# Nanobody substitutions at the surface of a 2Fe-2S ferredoxin

The target is a 2Fe-2S ferredoxin from Pseudomonadota.

Target sequence: MAPSYDFHIFICQNQRDESHPLGCCLSKGSDKLLDYMKTRVKELGIKNIRINKSGCLDQCKKGPALVIYPEGIWYSPQSVEDIEEIIQSHLLKRKPIEHLFIN

Starting nanobody, numbered sequentially along the chain: EVQLVESGGGLVQPGGSLRLSCAASGFPIIRNVMAWFRQAPGKEREFVAESLSPSYLNYGASVVGRFTMSRDDSKNTVYLQMNSLRAEDTAVYYCAARSFSTRGRDYRYWGQGTLVTVSS

Predicted structure:
Amino acid sequence: MAPSYDFHIFICQNQRDESHPLGCCLSKGSDKLLDYMKTRVKELGIKNIRINKSGCLDQCKKGPALVIYPEGIWYSPQSVEDIEEIIQSHLLKRKPIEHLFIN
Amino acid sequence: EVQLVESGGGLVQPGGSLRLSCAASGFPIIRNVMAWFRQAPGKEREFVAESLSPSYLNYGASVVGRFTMSRDDSKNTVYLQMNSLRAEDTAVYYCAARSFSTRGRDYRYWGQGTLVTVSS
Repeated sequence: MAPSYDFHIFICQNQRDESHPLGCCLSKGSDKLLDYMKTRVKELGIKNIRINKSGCLDQCKKGPALVIYPEGIWYSPQSVEDIEEIIQSHLLKRKPIEHLFIN
Repeated sequence: EVQLVESGGGLVQPGGSLRLSCAASGFPIIRNVMAWFRQAPGKEREFVAESLSPSYLNYGASVVGRFTMSRDDSKNTVYLQMNSLRAEDTAVYYCAARSFSTRGRDYRYWGQGTLVTVSS
């Protein structure tokens, strides 16, 4: 029987040359955001979620990019506080955080 | 009822150390930003330190390297270890809390404060 997860989360870890005009999610700090999110979900005891690294999600100029399924909602968290808000609202209360949406 | 109760203030000589405690009740600190502020007579309240989580802390420029904030989530308590104290550290120190949905340093909950006096 396959694992059952309430949420699948993908965080872009795409890496490009620092001089690339579009930048990359990794140079914009997505690795620090991923580490924070993994640590916090464990500290809060959140189960039944899957946090995944991903390559390019085609949102690098708007990045860091993060998407949550099944809703298919895209975020551009800029700080660990943004990640925490996503955790406590979207993951714990099932209320997406509109002010963090890409676009 | 939310309560924050500071303790550990007192008189200390320059170069000395003190450890402040803040016991929280009515909410779990693990889900909130906890902070220390201070206010010297005649001055505006000054940010000292904040803890977003056990592993994520920020410090005010005037105290970085001298003060260390920590927390014990199982005891619902935060601490401020103050080393290398100076006369300008004399103030009433306040414990504060905010949710993550509140941005900046707009803290909703405050303790009554504990007086720290640095004097020879």

All structures and binding effects described here are computational estimates, and none has been tested by experiment.

## The binder loops and the target helices

The first design changes S to R at position 101 in the binder's CDR3 and scores level with the starting nanobody, which remains the parent. Both side chains only graze target E85. R could in principle pair with this acidic residue, but no salt bridge appears.

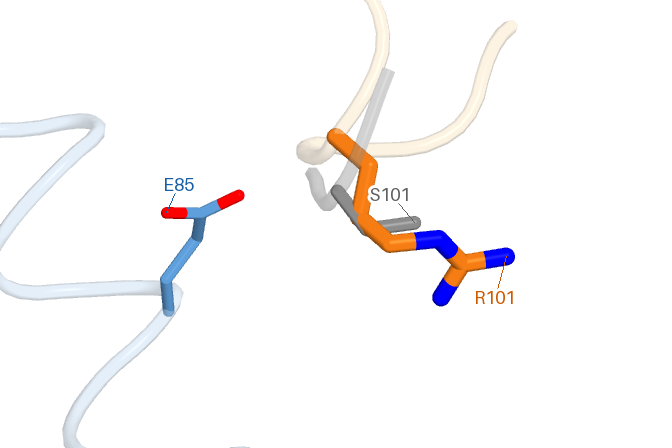
S to R at position 101 beside target E85, with the old side chain in gray, the new one in orange and target residues in blue. Dashes in these pictures mark polar contacts in a single prediction; a bond that most other predictions lack is treated as absent in the text.

Substituting S to W at position 53 (CDR2) together with F to P at position 100 (CDR3) is expected to reduce affinity sharply. In the parent, S53 rests against target R40, and F100 against target E81 and E84. The variant cannot be placed reliably. The bulk of W or the backbone constraint of P could be responsible.

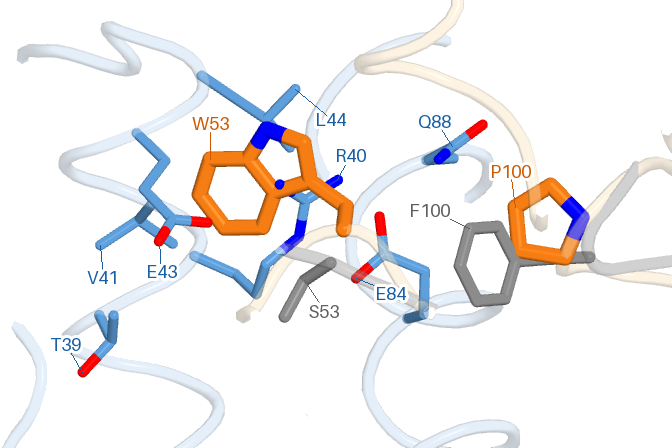
S to W at position 53 and F to P at position 100, overlaid on the parent's pose near target R40, E43 and E84.

With R to Q at position 31 (CDR1) and P to N at position 54 (CDR2), the design scores below the parent. Binder R31 makes a backbone hydrogen bond with target Q88, and P54 lies against target E43. The variant's placement is uncertain, and the two effects cannot be separated.

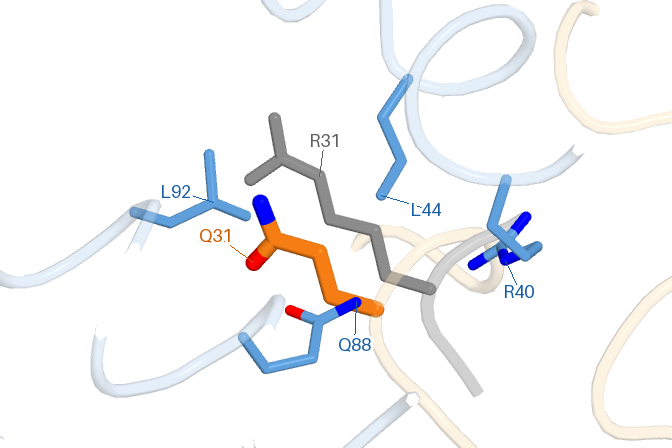
R to Q at position 31, with target R40, L44, Q88 and L92.

A large drop in predicted affinity follows S to Y at position 55. The small CDR2 residue only brushes target T39 and E43, and the design with Y has no dependable binding geometry. There may be too little room here for a ring.

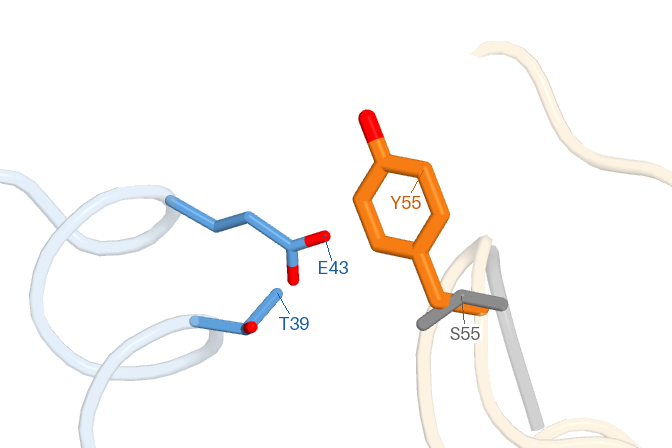
S to Y at position 55, with target T39 and E43.

## CDR1 and CDR2 around target Y36, L44 and Q88

Changing R to F at position 31 is expected to enhance affinity, and this design becomes the parent. The backbone hydrogen bond with target Q88 persists, while the ring adds close contact with target L44 and Q88. Binder S55 also gains a backbone hydrogen bond with target E43. Covering the nonpolar L44 side chain plausibly accounts for the benefit.

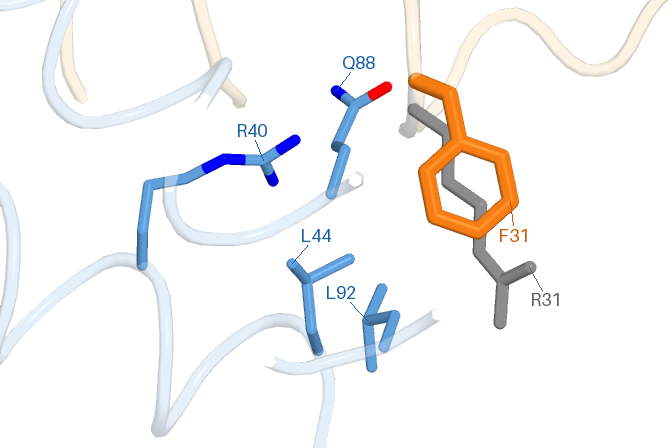
R to F at position 31, with target R40, L44, Q88 and L92.

Y to W at position 56 leaves predicted affinity essentially unchanged and is not retained. Both aromatic residues lie against target Y36 and V80. The larger ring also reaches target K32, apparently to no net advantage.

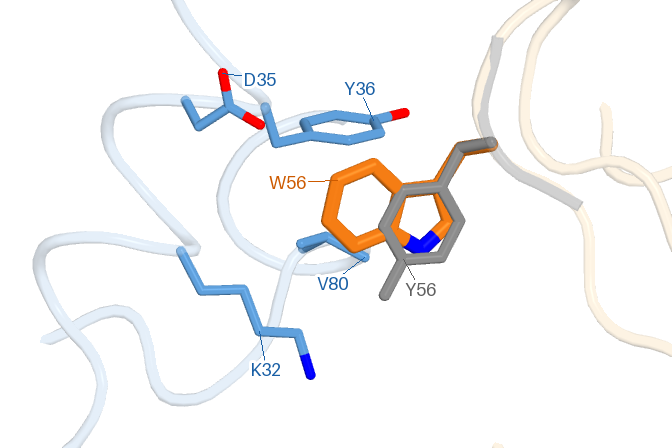
Y to W at position 56, with target K32, D35, Y36 and V80.

The design carrying I to R at position 30 in CDR1 scores above the parent and replaces it. It keeps the backbone hydrogen bond with target R40 but gives up the contact that I30 makes with target L44. These contacts do not explain the gain.

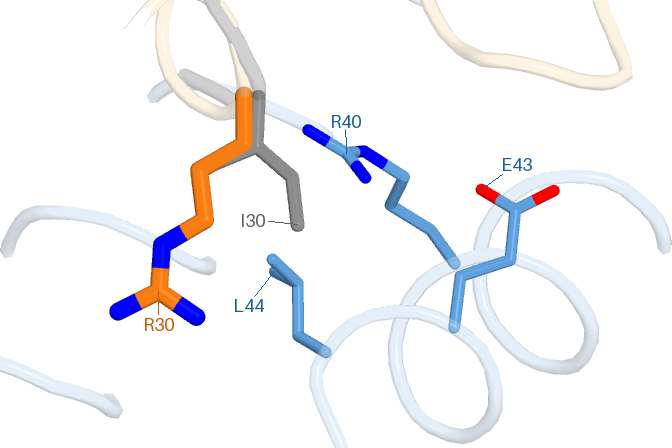
I to R at position 30, with target R40, E43 and L44.

## CDR3 and CDR1 along the target's E81–L92 helix

F to K at position 100 is expected to reduce affinity greatly. Binder F100 lies against target E81 and E84, which might seem to invite a positive charge, yet the design with K has no reliable placement. The site may need a nonpolar surface against the carbon stems of these glutamates.

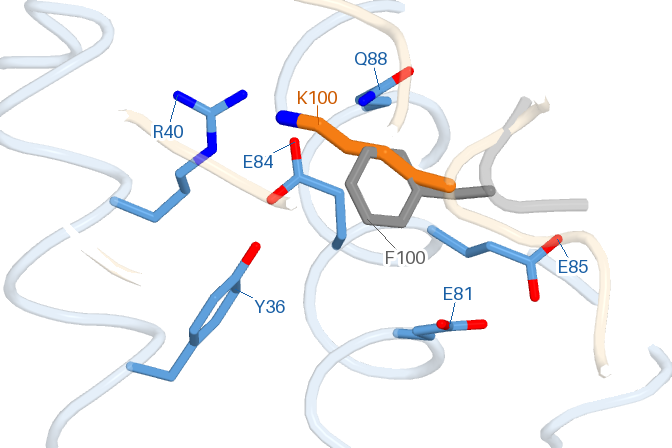
F to K at position 100, overlaid on the parent's pose near target E81, E84 and E85.

Substituting F to Q at position 31 yields a design that scores far below the parent. F31 covers target L44 and Q88, whereas the variant's position on the target is unresolved. A polar amide is probably a poor replacement for the ring over L44.

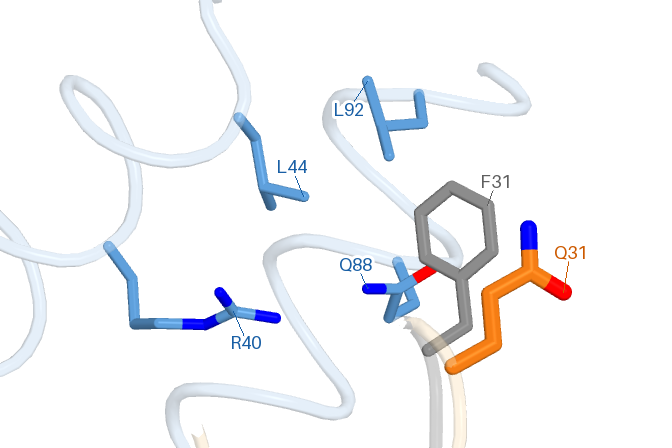
F to Q at position 31, with target R40, L44, Q88 and L92.

Predicted affinity falls with S to N at position 101. Like S, the N side chain makes only glancing contact with target E85, so the contacts offer no clear reason for the decline.

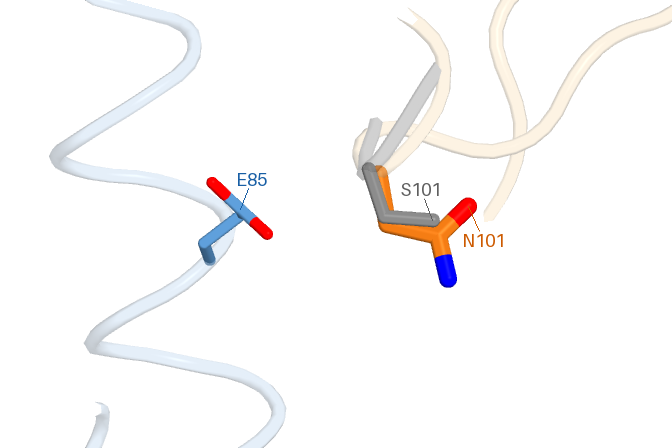
S to N at position 101, with target E85.

The substitution R to E at position 98 in CDR3 scores well below the parent. Binder R98 forms a salt bridge with target E81, and no trustworthy complex emerges after the charge reversal. The likely cause is the exchange of attraction for repulsion beside an acidic helix.

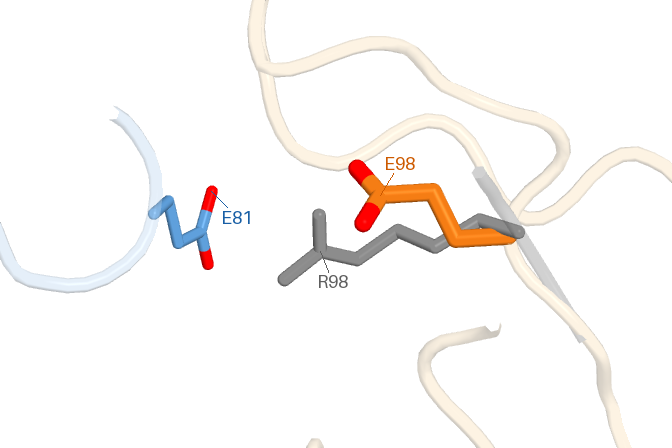
R to E at position 98, overlaid on the parent's pose near target E81.

With F to V at position 100, the design scores about the same as the parent, which keeps F. V maintains contact with target E81 and E84 and also meets target E85. Set beside the result for K, this suggests that nonpolar character matters more here than an aromatic ring.

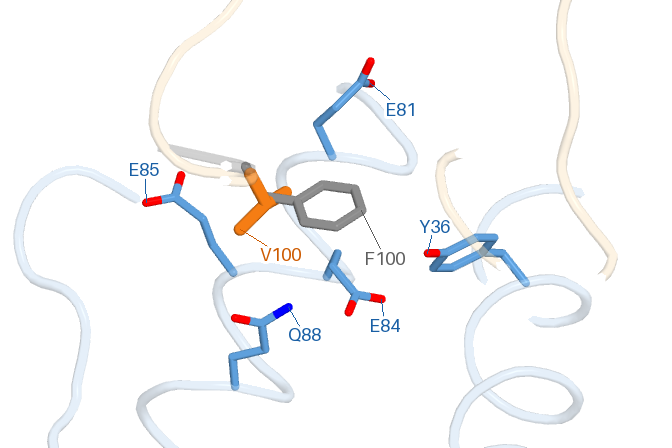
F to V at position 100, with target E81, E84, E85 and Q88.

F to N at position 31 is expected to reduce affinity substantially. The parent's ring sits against target L44 and Q88, while the variant cannot be positioned with confidence. As with Q, a small polar group probably leaves this partly hydrophobic patch poorly covered.

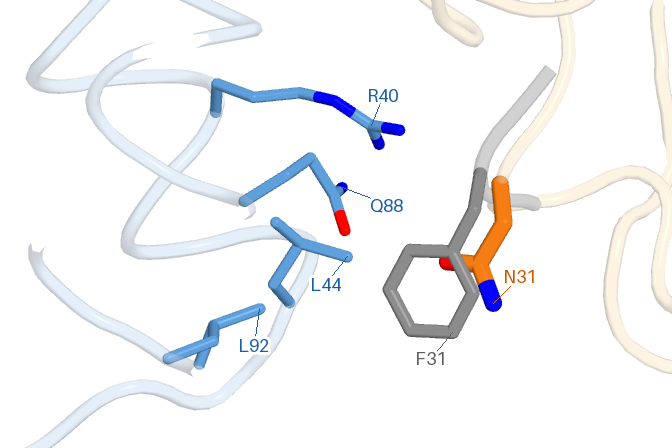
F to N at position 31, with target R40, L44, Q88 and L92.

Combining S to F at position 101 with D to N at position 106, both in CDR3, is expected to enhance affinity, and both substitutions pass into the new parent. Where S101 only skims target E85, F101 nestles against target E85, Q88, S89 and I97. Position 106 has no persistent target contact before or after, and binder R103 loses its salt bridge with target D82. The ring's broader footprint is an appealing explanation, but removing a negative charge near an acidic surface may also help, and neither substitution is examined alone.

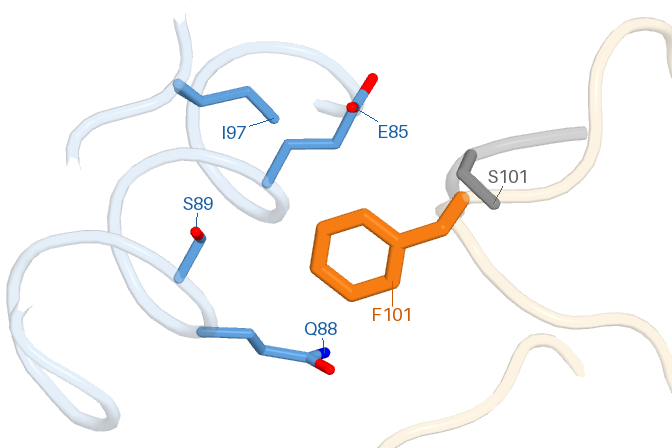
S to F at position 101, with target E85, Q88, S89 and I97.

## CDR2 and the other loops

The design pairing P to R at position 54 with F to L at position 100 scores far below the parent. Binder P54 contacts target E43, and F100 contacts target E81 and E84, but the variant's binding mode is uncertain. The tolerance for V at position 100 casts suspicion on the loss of the rigid P54, although L may simply fit less well than V.

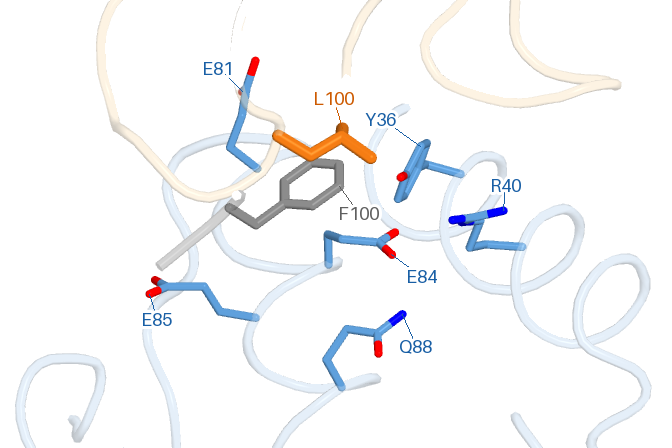
F to L at position 100, with target E81, E84, E85 and Q88.

L to I at position 52 plus Y to L at position 56 is expected to reduce affinity markedly. In the parent's CDR2, L52 rests on target E81, and Y56 on target Y36 and V80. The variant finds no well-defined placement. Both new residues are hydrophobic, so altered branching at 52 or loss of the ring at 56 may be at fault.

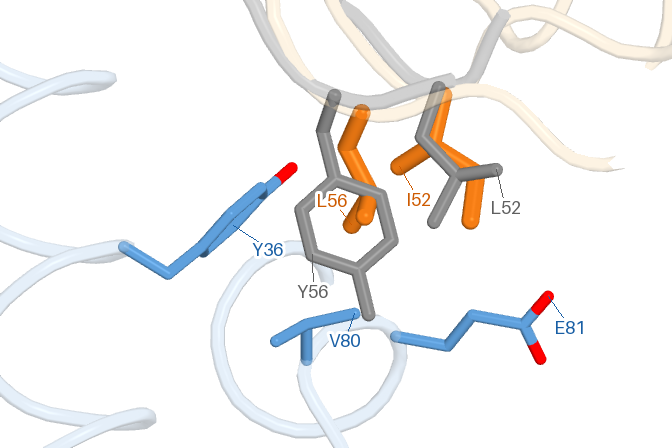
L to I at position 52 and Y to L at position 56, with target Y36, V80 and E81.

Together, F to Y at position 31 and S to N at position 53 score much lower than the parent. By now binder F31 touches target L92 as well as L44 and Q88, while S53 sits against target R40. The variant cannot be located reliably on the target. A hydroxyl near the leucines or a larger residue beside R40 could each be unfavorable.

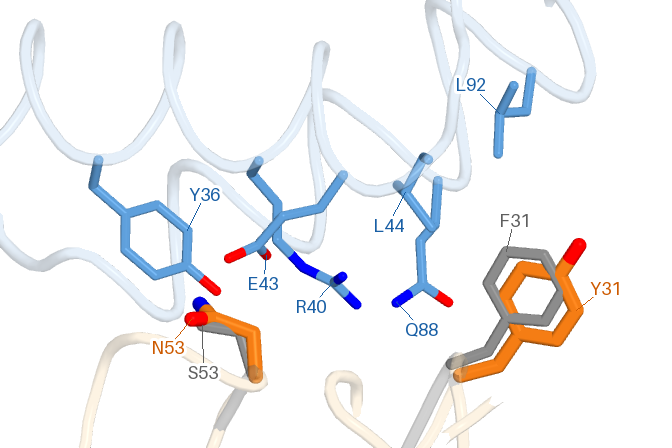
F to Y at position 31 and S to N at position 53, overlaid on the parent's pose near target R40, L44, Q88 and L92.

## The complete interface

The best design carries I to R at position 30, R to F at position 31, S to F at position 101 and D to N at position 106. It scores far above the starting nanobody, although its modeled interface is only moderately certain.

Final sequence: EVQLVESGGGLVQPGGSLRLSCAASGFPIRFNVMAWFRQAPGKEREFVAESLSPSYLNYGASVVGRFTMSRDDSKNTVYLQMNSLRAEDTAVYYCAARSFFTRGRNYRYWGQGTLVTVSS

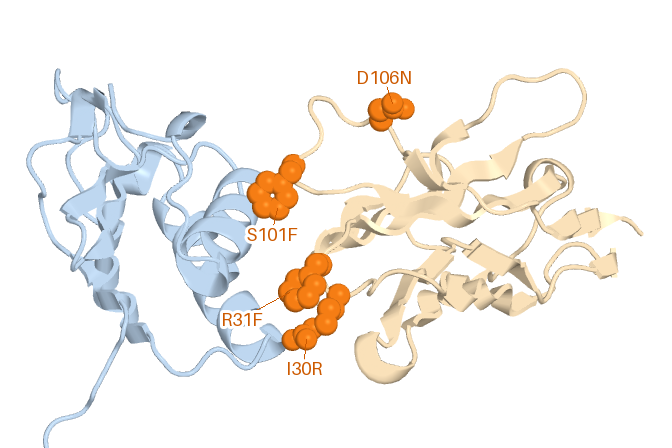
The final complex, with the target in pale blue, the binder in pale orange and side chains that differ from the start as orange spheres.

The predictions favor a binder that combines nonpolar cover with positive charge near target E81. F is preferred at binder position 31, over target L44, Q88 and L92. F at 101, accompanied by N106, covers target E85, Q88, S89 and I97. Position 100 accepts F or V, and position 56 accepts Y or W against target Y36 and V80. Binder R98 and R105 form salt bridges with target E81 in the final model, and the favored R30 hydrogen-bonds with target R40 and the backbone of L44.

In CDR2, the predictions favor keeping L52, S53, P54 and S55, the last of which hydrogen-bonds with target E43, although positions 52 to 54 are only varied in paired substitutions. They disfavor Q or N at binder position 31, Y at 55, E at 98, K at 100 and N at 101. A nearby target glutamate is not, by itself, enough to make an added positive charge favorable.